Client: Which surface of the target does this antibody Fv cover?
The target is a YlbF family regulator from Eubacteriales: MDNVRDCMEDLVNAIRASDEYQNFKEAEERVADVPGLVERIREYCWKNYELQTSDVEDLYERMEAFEDEYREFRKNPVVAEYLESELRICRMIQEINARITNVVELMI
The starting design is: VH: EVQLVESGGGLVQPGGSLRLSCAASGFSILSGVMHWVRQAPGKGLEWVGALFPNRFEFYNSNLKSRFTISRDTSKNTVYLQMNSLRAEDTAVYYCARSGKGPSGKLEDYWGQGTLVTVSS VL: DIQMTQSPSSLSASVGDRVTITCRASESVDFVLSWYQQKPGKAPKLLIYNAKSLQSGVPSRFSGSGSGTDFTLTISSLQPEDFATYYCKQTYTPHVTFGQGTKVEIK

Co-folded model of the target and the binder:
Amino acid sequence: MDNVRDCMEDLVNAIRASDEYQNFKEAEERVADVPGLVERIREYCWKNYELQTSDVEDLYERMEAFEDEYREFRKNPVVAEYLESELRICRMIQEINARITNVVELMI
Amino acid sequence: EVQLVESGGGLVQPGGSLRLSCAASGFSILSGVMHWVRQAPGKGLEWVGALFPNRFEFYNSNLKSRFTISRDTSKNTVYLQMNSLRAEDTAVYYCARSGKGPSGKLEDYWGQGTLVTVSS
Amino acid sequence: DIQMTQSPSSLSASVGDRVTITCRASESVDFVLSWYQQKPGKAPKLLIYNAKSLQSGVPSRFSGSGSGTDFTLTISSLQPEDFATYYCKQTYTPHVTFGQGTKVEIK
């Protein structure tokens, strides 16, 4: 157990030192510095979530309309960097979790 | 089996504060959006707010100055902090989970509710 | 905020009746509309999502229709277990709203 805990702390420290983590934290700060921008990103995320979890026949057409509606918003460099850096750190965390989860697939 | 259990309700004086807990089992609170919904006695359902897996918080605009949603992922628990309570906040408070399940379809789970009574 | 208005507020019906409940939004919610059933002392139960999609485990006598601002929940042949209060809910905007409810009572 002690060795597992030590390695876990090393992993946490490596995550904090990663480009993915640092780039995301910097992007987060830039968003916070622009008045009202956090709320606009929240609204974008809400609508995107509702669309992505919908079970509608015309999802592709609705996704295109959503992307068209938010085209200028996504061109904002502060928004673009936030969304891109969030995606990168999420992918890194998902890969880590998948590797850890695969260890416990036995016997049950 | 999926279960949501609210706790922390009770009698509180006007102006007081209360923190409700929603302990989840059978799924991770990070797997979908967690909601708080309340229902005053004999009345309809009123949305209180939501907490997204990515940490974004959303609130009923009439409540957001007094209510705060938070979580502790190590305990798989969501909280509702209620401040400056008024008689009109008397209600059963439900937590609910919305999100895709393993089948890719929407899953919608609710707790049993916890009663908050604001009275002098 | 998008206001959701249900009609009627209550109705009396007999087992076997066809029951129709309407929900009107103050502005378009597209297809982002759900229907819930609630029995006394119990949490609400999801019946219909995305206006028309039947939730898993819900009997096929329940159906939903509509888009934009006008929505309908239909129970094709009312059963004894269907006496309850029904709510519509929109999640199109970040301020979720419910209809005021429709109580379906035994005649």

Consultant: A mostly helical stretch from about Arg42 to Arg62, including a loop at Asp55 and Val56. The heavy chain (HC) covers target Arg42, Cys45 and Tyr49, the light chain (LC) reaches Glu50 and Arg62, and both meet Trp46. Numbering is sequential along each chain. All structures are computed, and each outcome reflects how a prediction model scores the interface, with nothing measured.

Client: With the starting design as the reference, what does HC Gly32→Lys do?

Consultant: The mutant is level by the score, so the reference stays. Glycine grazes target Tyr49, while lysine finds no lasting partner. LC Pro94 also loses target Glu43, at no evident cost.

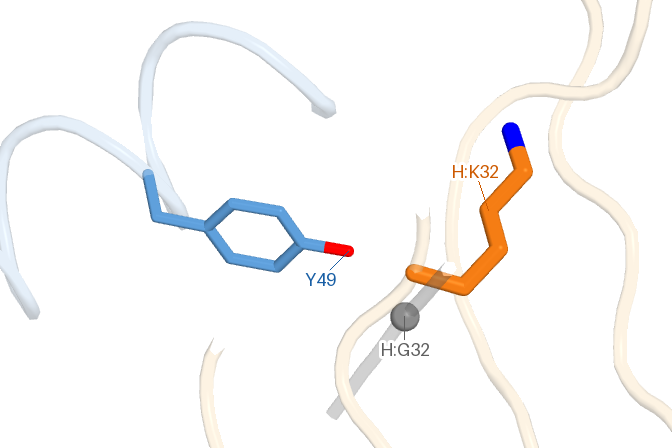
HC Gly32→Lys beside target Tyr49, with old side chains gray, new ones orange and target residues blue. The close-ups each come from a single predicted structure, whose polar contacts are dashed; the text goes by what most predictions agree on, which may be fewer bonds.

Client: And HC Gly32→Ala?

Consultant: The score holds steady, and glycine remains. Alanine only brushes target Tyr49 too, suggesting this position contributes little.

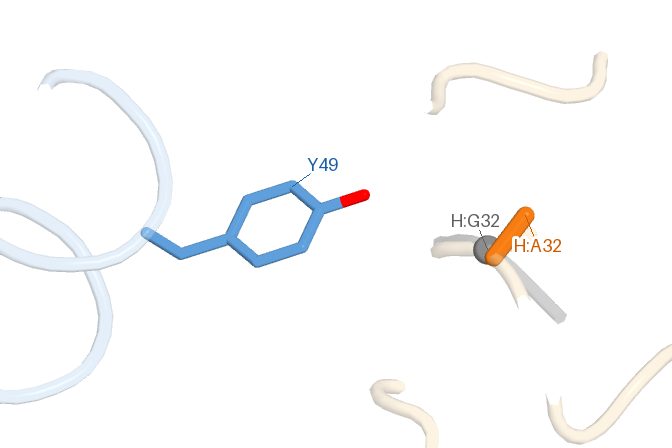
HC Gly32→Ala beside target Tyr49.

Client: What about HC Glu57→Trp, HC Gly99→Met and LC Thr91→His together?

Consultant: That mutant is far inferior by the score and is dropped. In the reference, HC Glu57 makes a backbone hydrogen bond to target Arg42, HC Gly99 skims Tyr49, and LC Thr91 bonds to Trp46 and Glu50. The model cannot place the mutant reliably. Three larger side chains may crowd the interface, but none can be singled out.

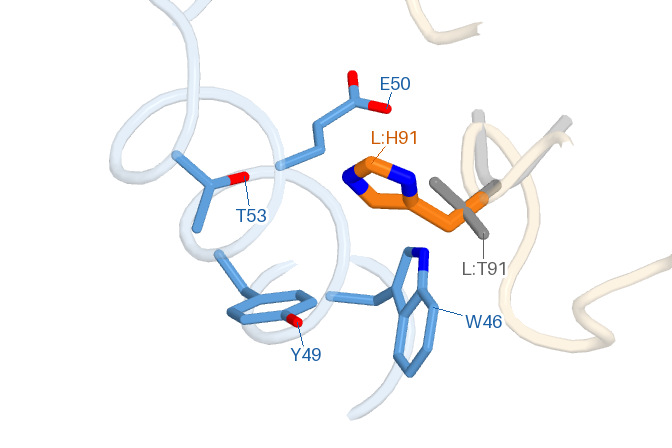
LC Thr91→His with target Trp46, Tyr49, Glu50 and Thr53.

Client: How about HC Val33→Ile, HC Leu106→Ile and LC Ser53→Asp?

Consultant: Superior by the score, this mutant becomes the reference. HC Ile33 still rests against target Tyr49, with one more carbon, and HC Ile106 reaches Asp55, where leucine had no stable contact. LC position 53 stays marginal to Asp55, and LC Asn50 loses Val56. Closer packing may explain the gain, though the credit belongs to the set.

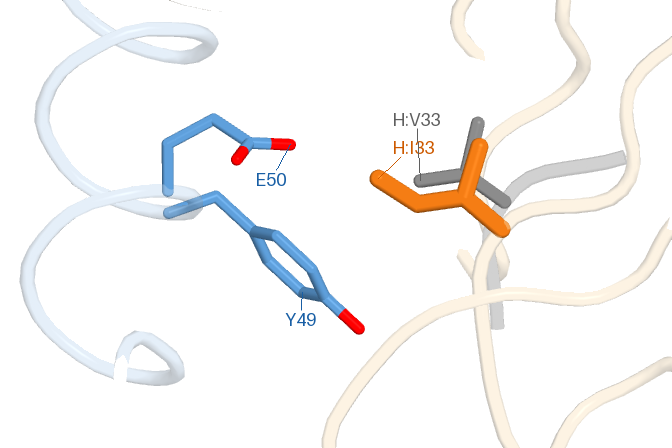
HC Val33→Ile with target Tyr49 and Glu50.

Client: What happens with LC Pro94→Arg?

Consultant: By the score it is far inferior, so proline stays. Proline nestles against target Glu43 and Trp46, whereas the mutant has no dependable predicted placement. A long, charged side chain probably fits poorly where that compact ring sits.

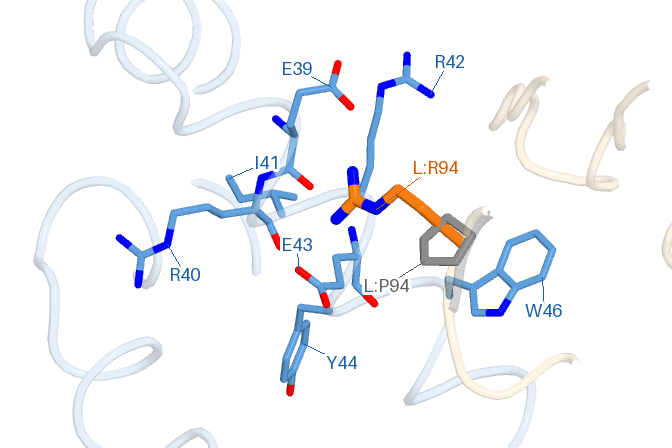
LC Pro94→Arg, overlaid on the reference's pose, near target Arg42, Glu43 and Trp46.

Client: And LC Val32→Tyr?

Consultant: It is superior by the score and takes over as the reference. Valine hardly reaches target Glu50, but tyrosine lies against both Glu50 and Leu51, plausibly filling unused space with its ring. HC Lys100 also gains a backbone hydrogen bond with target Thr53 and a salt bridge with Asp55.

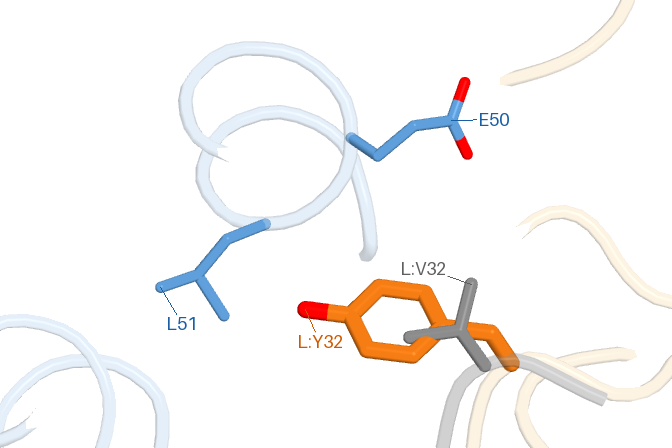
LC Val32→Tyr with target Glu50 and Leu51.

Client: What of HC Phe56→Met, LC Asp30→Glu and LC Thr93→Glu?

Consultant: The mutant ties by the score and is not kept. Methionine holds target Arg42 and Cys45 but gives up Ile41 and Tyr82. LC position 30 loses its salt bridge to Arg62, and LC position 93 its backbone bond to Trp46. The contacts do not explain why these losses cost so little.

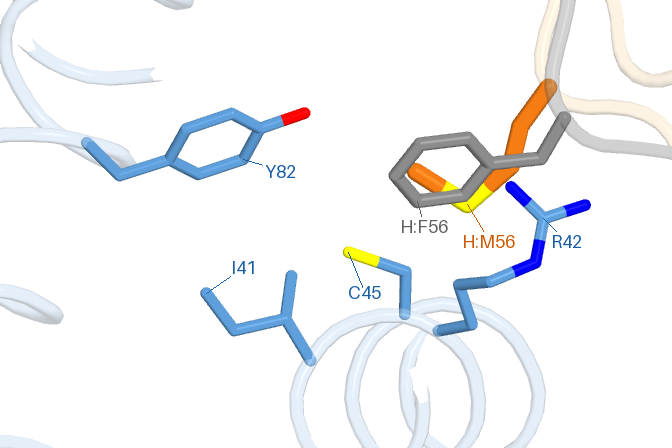
HC Phe56→Met with target Ile41, Arg42, Cys45 and Tyr82.

Client: Does HC Phe58→Leu matter?

Consultant: Not by the score, so the reference stands. Leucine covers target Arg42 and Trp46 as phenylalanine does, suggesting a nonaromatic hydrophobic group suffices. HC Ile33 gains Trp46 and HC Phe52 gains Cys45, while HC Glu57 loses its bond to Arg42.

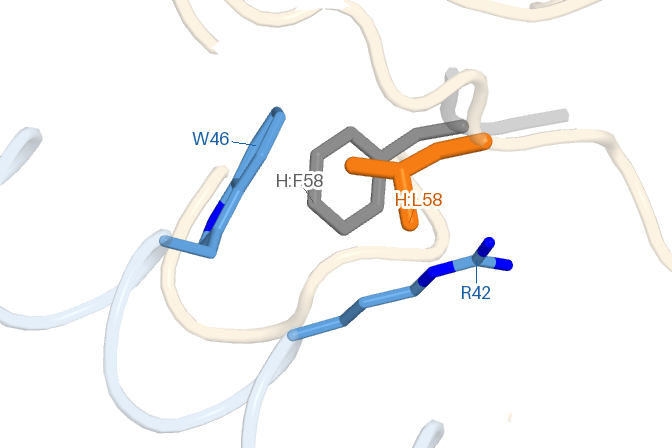
HC Phe58→Leu with target Arg42 and Trp46.

Client: And LC Asn50→Asp?

Consultant: This one is inferior by the score, and asparagine stays. Asparagine bonds to the backbone of target Ser54 and touches Val56. Aspartate still touches Ser54, but bonds to the Asp55 backbone and leaves Val56. Nearby, HC Lys100 and LC Tyr49 gain hydrogen bonds, while HC Lys100 loses its Thr53 bond and HC Ile106 loses Asp55. An added negative charge may suit this acidic loop poorly.

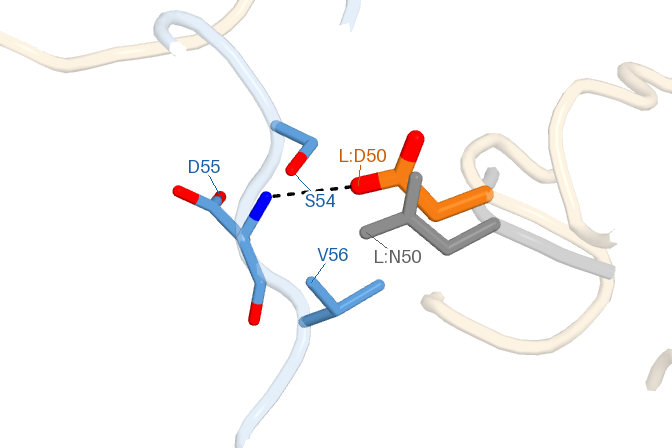
LC Asn50→Asp with target Ser54, Asp55 and Val56.

Client: What about LC Phe31→Tyr, LC Asn50→Thr and LC Pro94→Ala?

Consultant: The score rates that mutant far inferior, and it is set aside. Tyrosine keeps target Val56 and Arg62 but loses Leu51 and Ser54. Threonine keeps only Val56, and alanine only Trp46. HC Lys100 and HC Ile106 also lose their links to Asp55, and the lysine its Thr53 bond. The loop's grip appears to loosen, though no single change can be blamed.

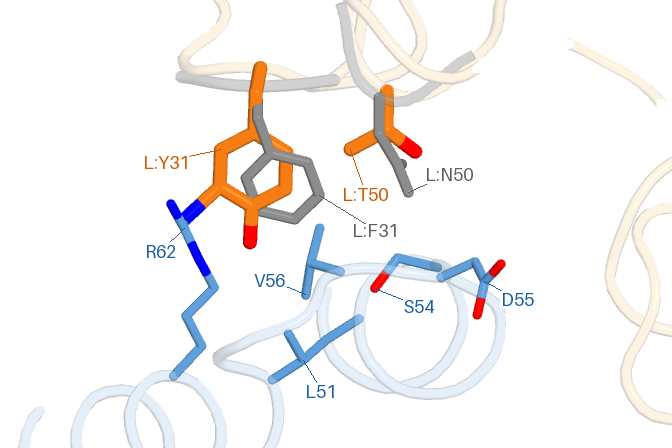
LC Phe31→Tyr and LC Asn50→Thr with target Leu51, Ser54, Asp55, Val56 and Arg62.

Client: How does HC Pro53→Leu fare?

Consultant: It proves superior by the score, giving a new reference. Proline just grazes target Tyr49, whereas leucine settles against it. HC Ser31 gains a backbone bond to Tyr49, HC Ile33 adds Trp46, and HC Phe52 adds Cys45. Enclosing Tyr49 more fully seems to outweigh the backbone bonds lost from HC Glu57 to Arg42 and HC Lys100 to Thr53.

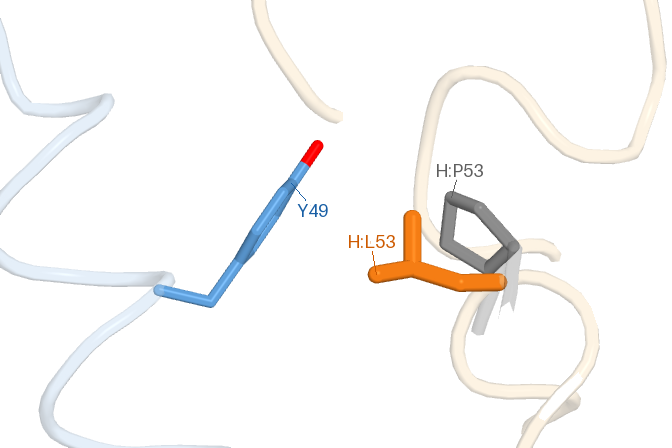
HC Pro53→Leu beside target Tyr49.

Client: And LC Tyr92→Asn?

Consultant: The two are comparable by the score, so tyrosine remains. Its ring leans on target Lys47, while asparagine hydrogen bonds to that residue instead. Either interaction seems to serve.

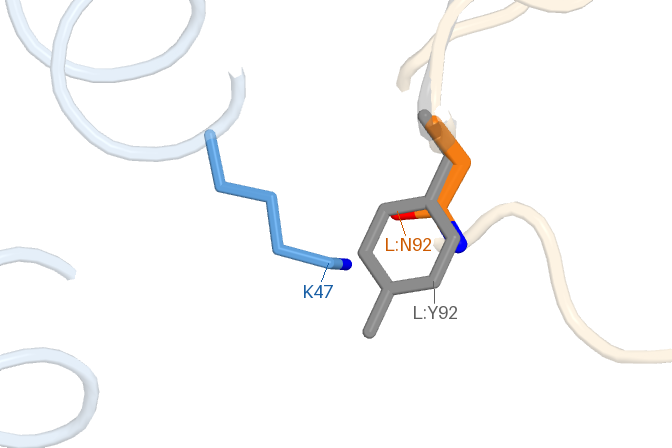
LC Tyr92→Asn beside target Lys47.

Client: What does HC Ile33→Leu do?

Consultant: It leaves the score about where it was, and isoleucine stays. Both isomers contact target Trp46 and Tyr49, so branching seems unimportant. HC Glu57 regains its Arg42 bond as HC Ser31 loses its Tyr49 bond.

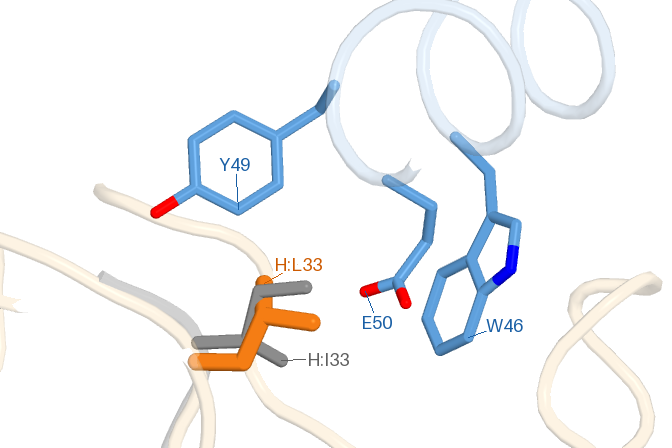
HC Ile33→Leu with target Trp46, Tyr49 and Glu50.

Client: And LC Thr91→Val?

Consultant: The score shows no real difference, so the reference is unchanged. Similarly shaped valine preserves the backbone bond to target Trp46 and replaces the Glu50 hydrogen bond with packing. The hydroxyl looks dispensable.

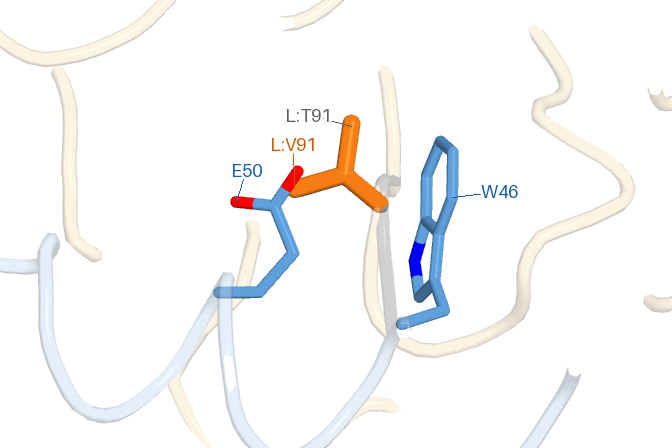
LC Thr91→Val with target Trp46 and Glu50.

Client: What about HC Ser31→Arg, HC Phe52→Arg and HC Phe56→Met?

Consultant: The mutant is far inferior by the score and is discarded. HC Arg31 loses serine's bond to target Tyr49. HC Arg52 keeps Tyr49 and bonds to the Cys45 backbone, but abandons Trp46, and HC Arg55 slips off Cys45. Methionine retains Arg42 and Cys45 and appeared earlier in a neutral mutant, so the arginines are likelier causes, perhaps by bringing charge to an aromatic patch.

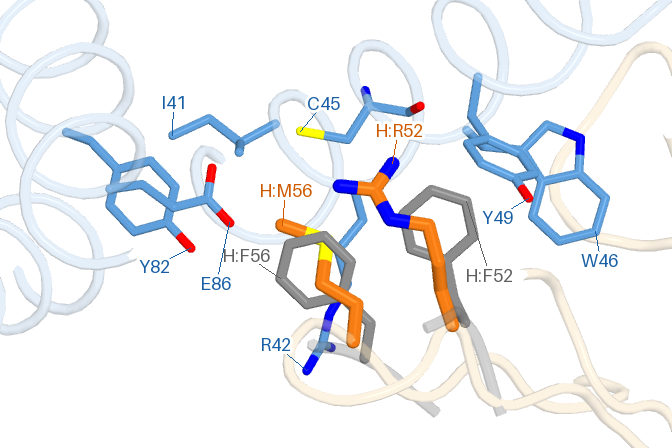
HC Phe56→Met and HC Phe52→Arg with target Arg42, Cys45, Trp46 and Tyr49.

Client: Which design is best overall?

Consultant: The one carrying HC Val33→Ile, HC Pro53→Leu, HC Leu106→Ile, LC Val32→Tyr and LC Ser53→Asp. It is far superior to the start by the score, with a confidently predicted interface.
Its sequence is: VH: EVQLVESGGGLVQPGGSLRLSCAASGFSILSGIMHWVRQAPGKGLEWVGALFLNRFEFYNSNLKSRFTISRDTSKNTVYLQMNSLRAEDTAVYYCARSGKGPSGKIEDYWGQGTLVTVSS VL: DIQMTQSPSSLSASVGDRVTITCRASESVDFYLSWYQQKPGKAPKLLIYNAKDLQSGVPSRFSGSGSGTDFTLTISSLQPEDFATYYCKQTYTPHVTFGQGTKVEIK

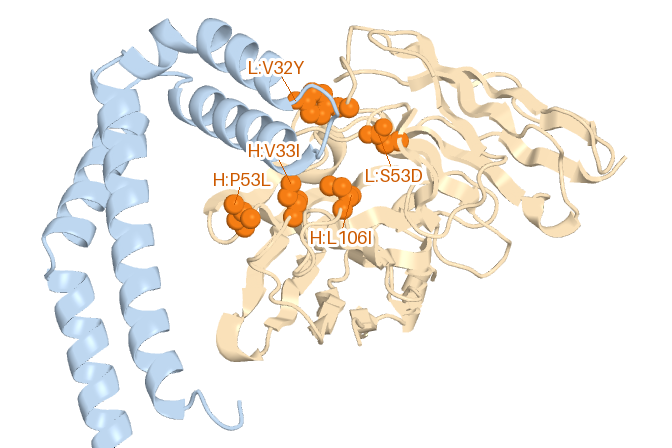
The final complex, with the target pale blue, the binder pale orange and side chains that differ from the start as orange spheres.

Client: So what does this target want from a binder?

Consultant: The predictions favor hydrophobic cover for target Trp46 and Tyr49: isoleucine or leucine at HC 33, phenylalanine at HC 52, leucine at HC 53, phenylalanine or leucine at HC 58, and proline at LC 94. They also favor tyrosine at LC 32 against target Glu50 and Leu51, and keeping LC Phe31 and neutral LC Asn50 by the loop. HC 32 and LC 92 appear tolerant, and LC 91 accepts threonine or valine.

They disfavor arginine at LC 94 and aspartate at LC 50. Arginines at HC 31 and 52, and added bulk at HC 57, HC 99 and LC 91, also look risky, though those appear only in combinations.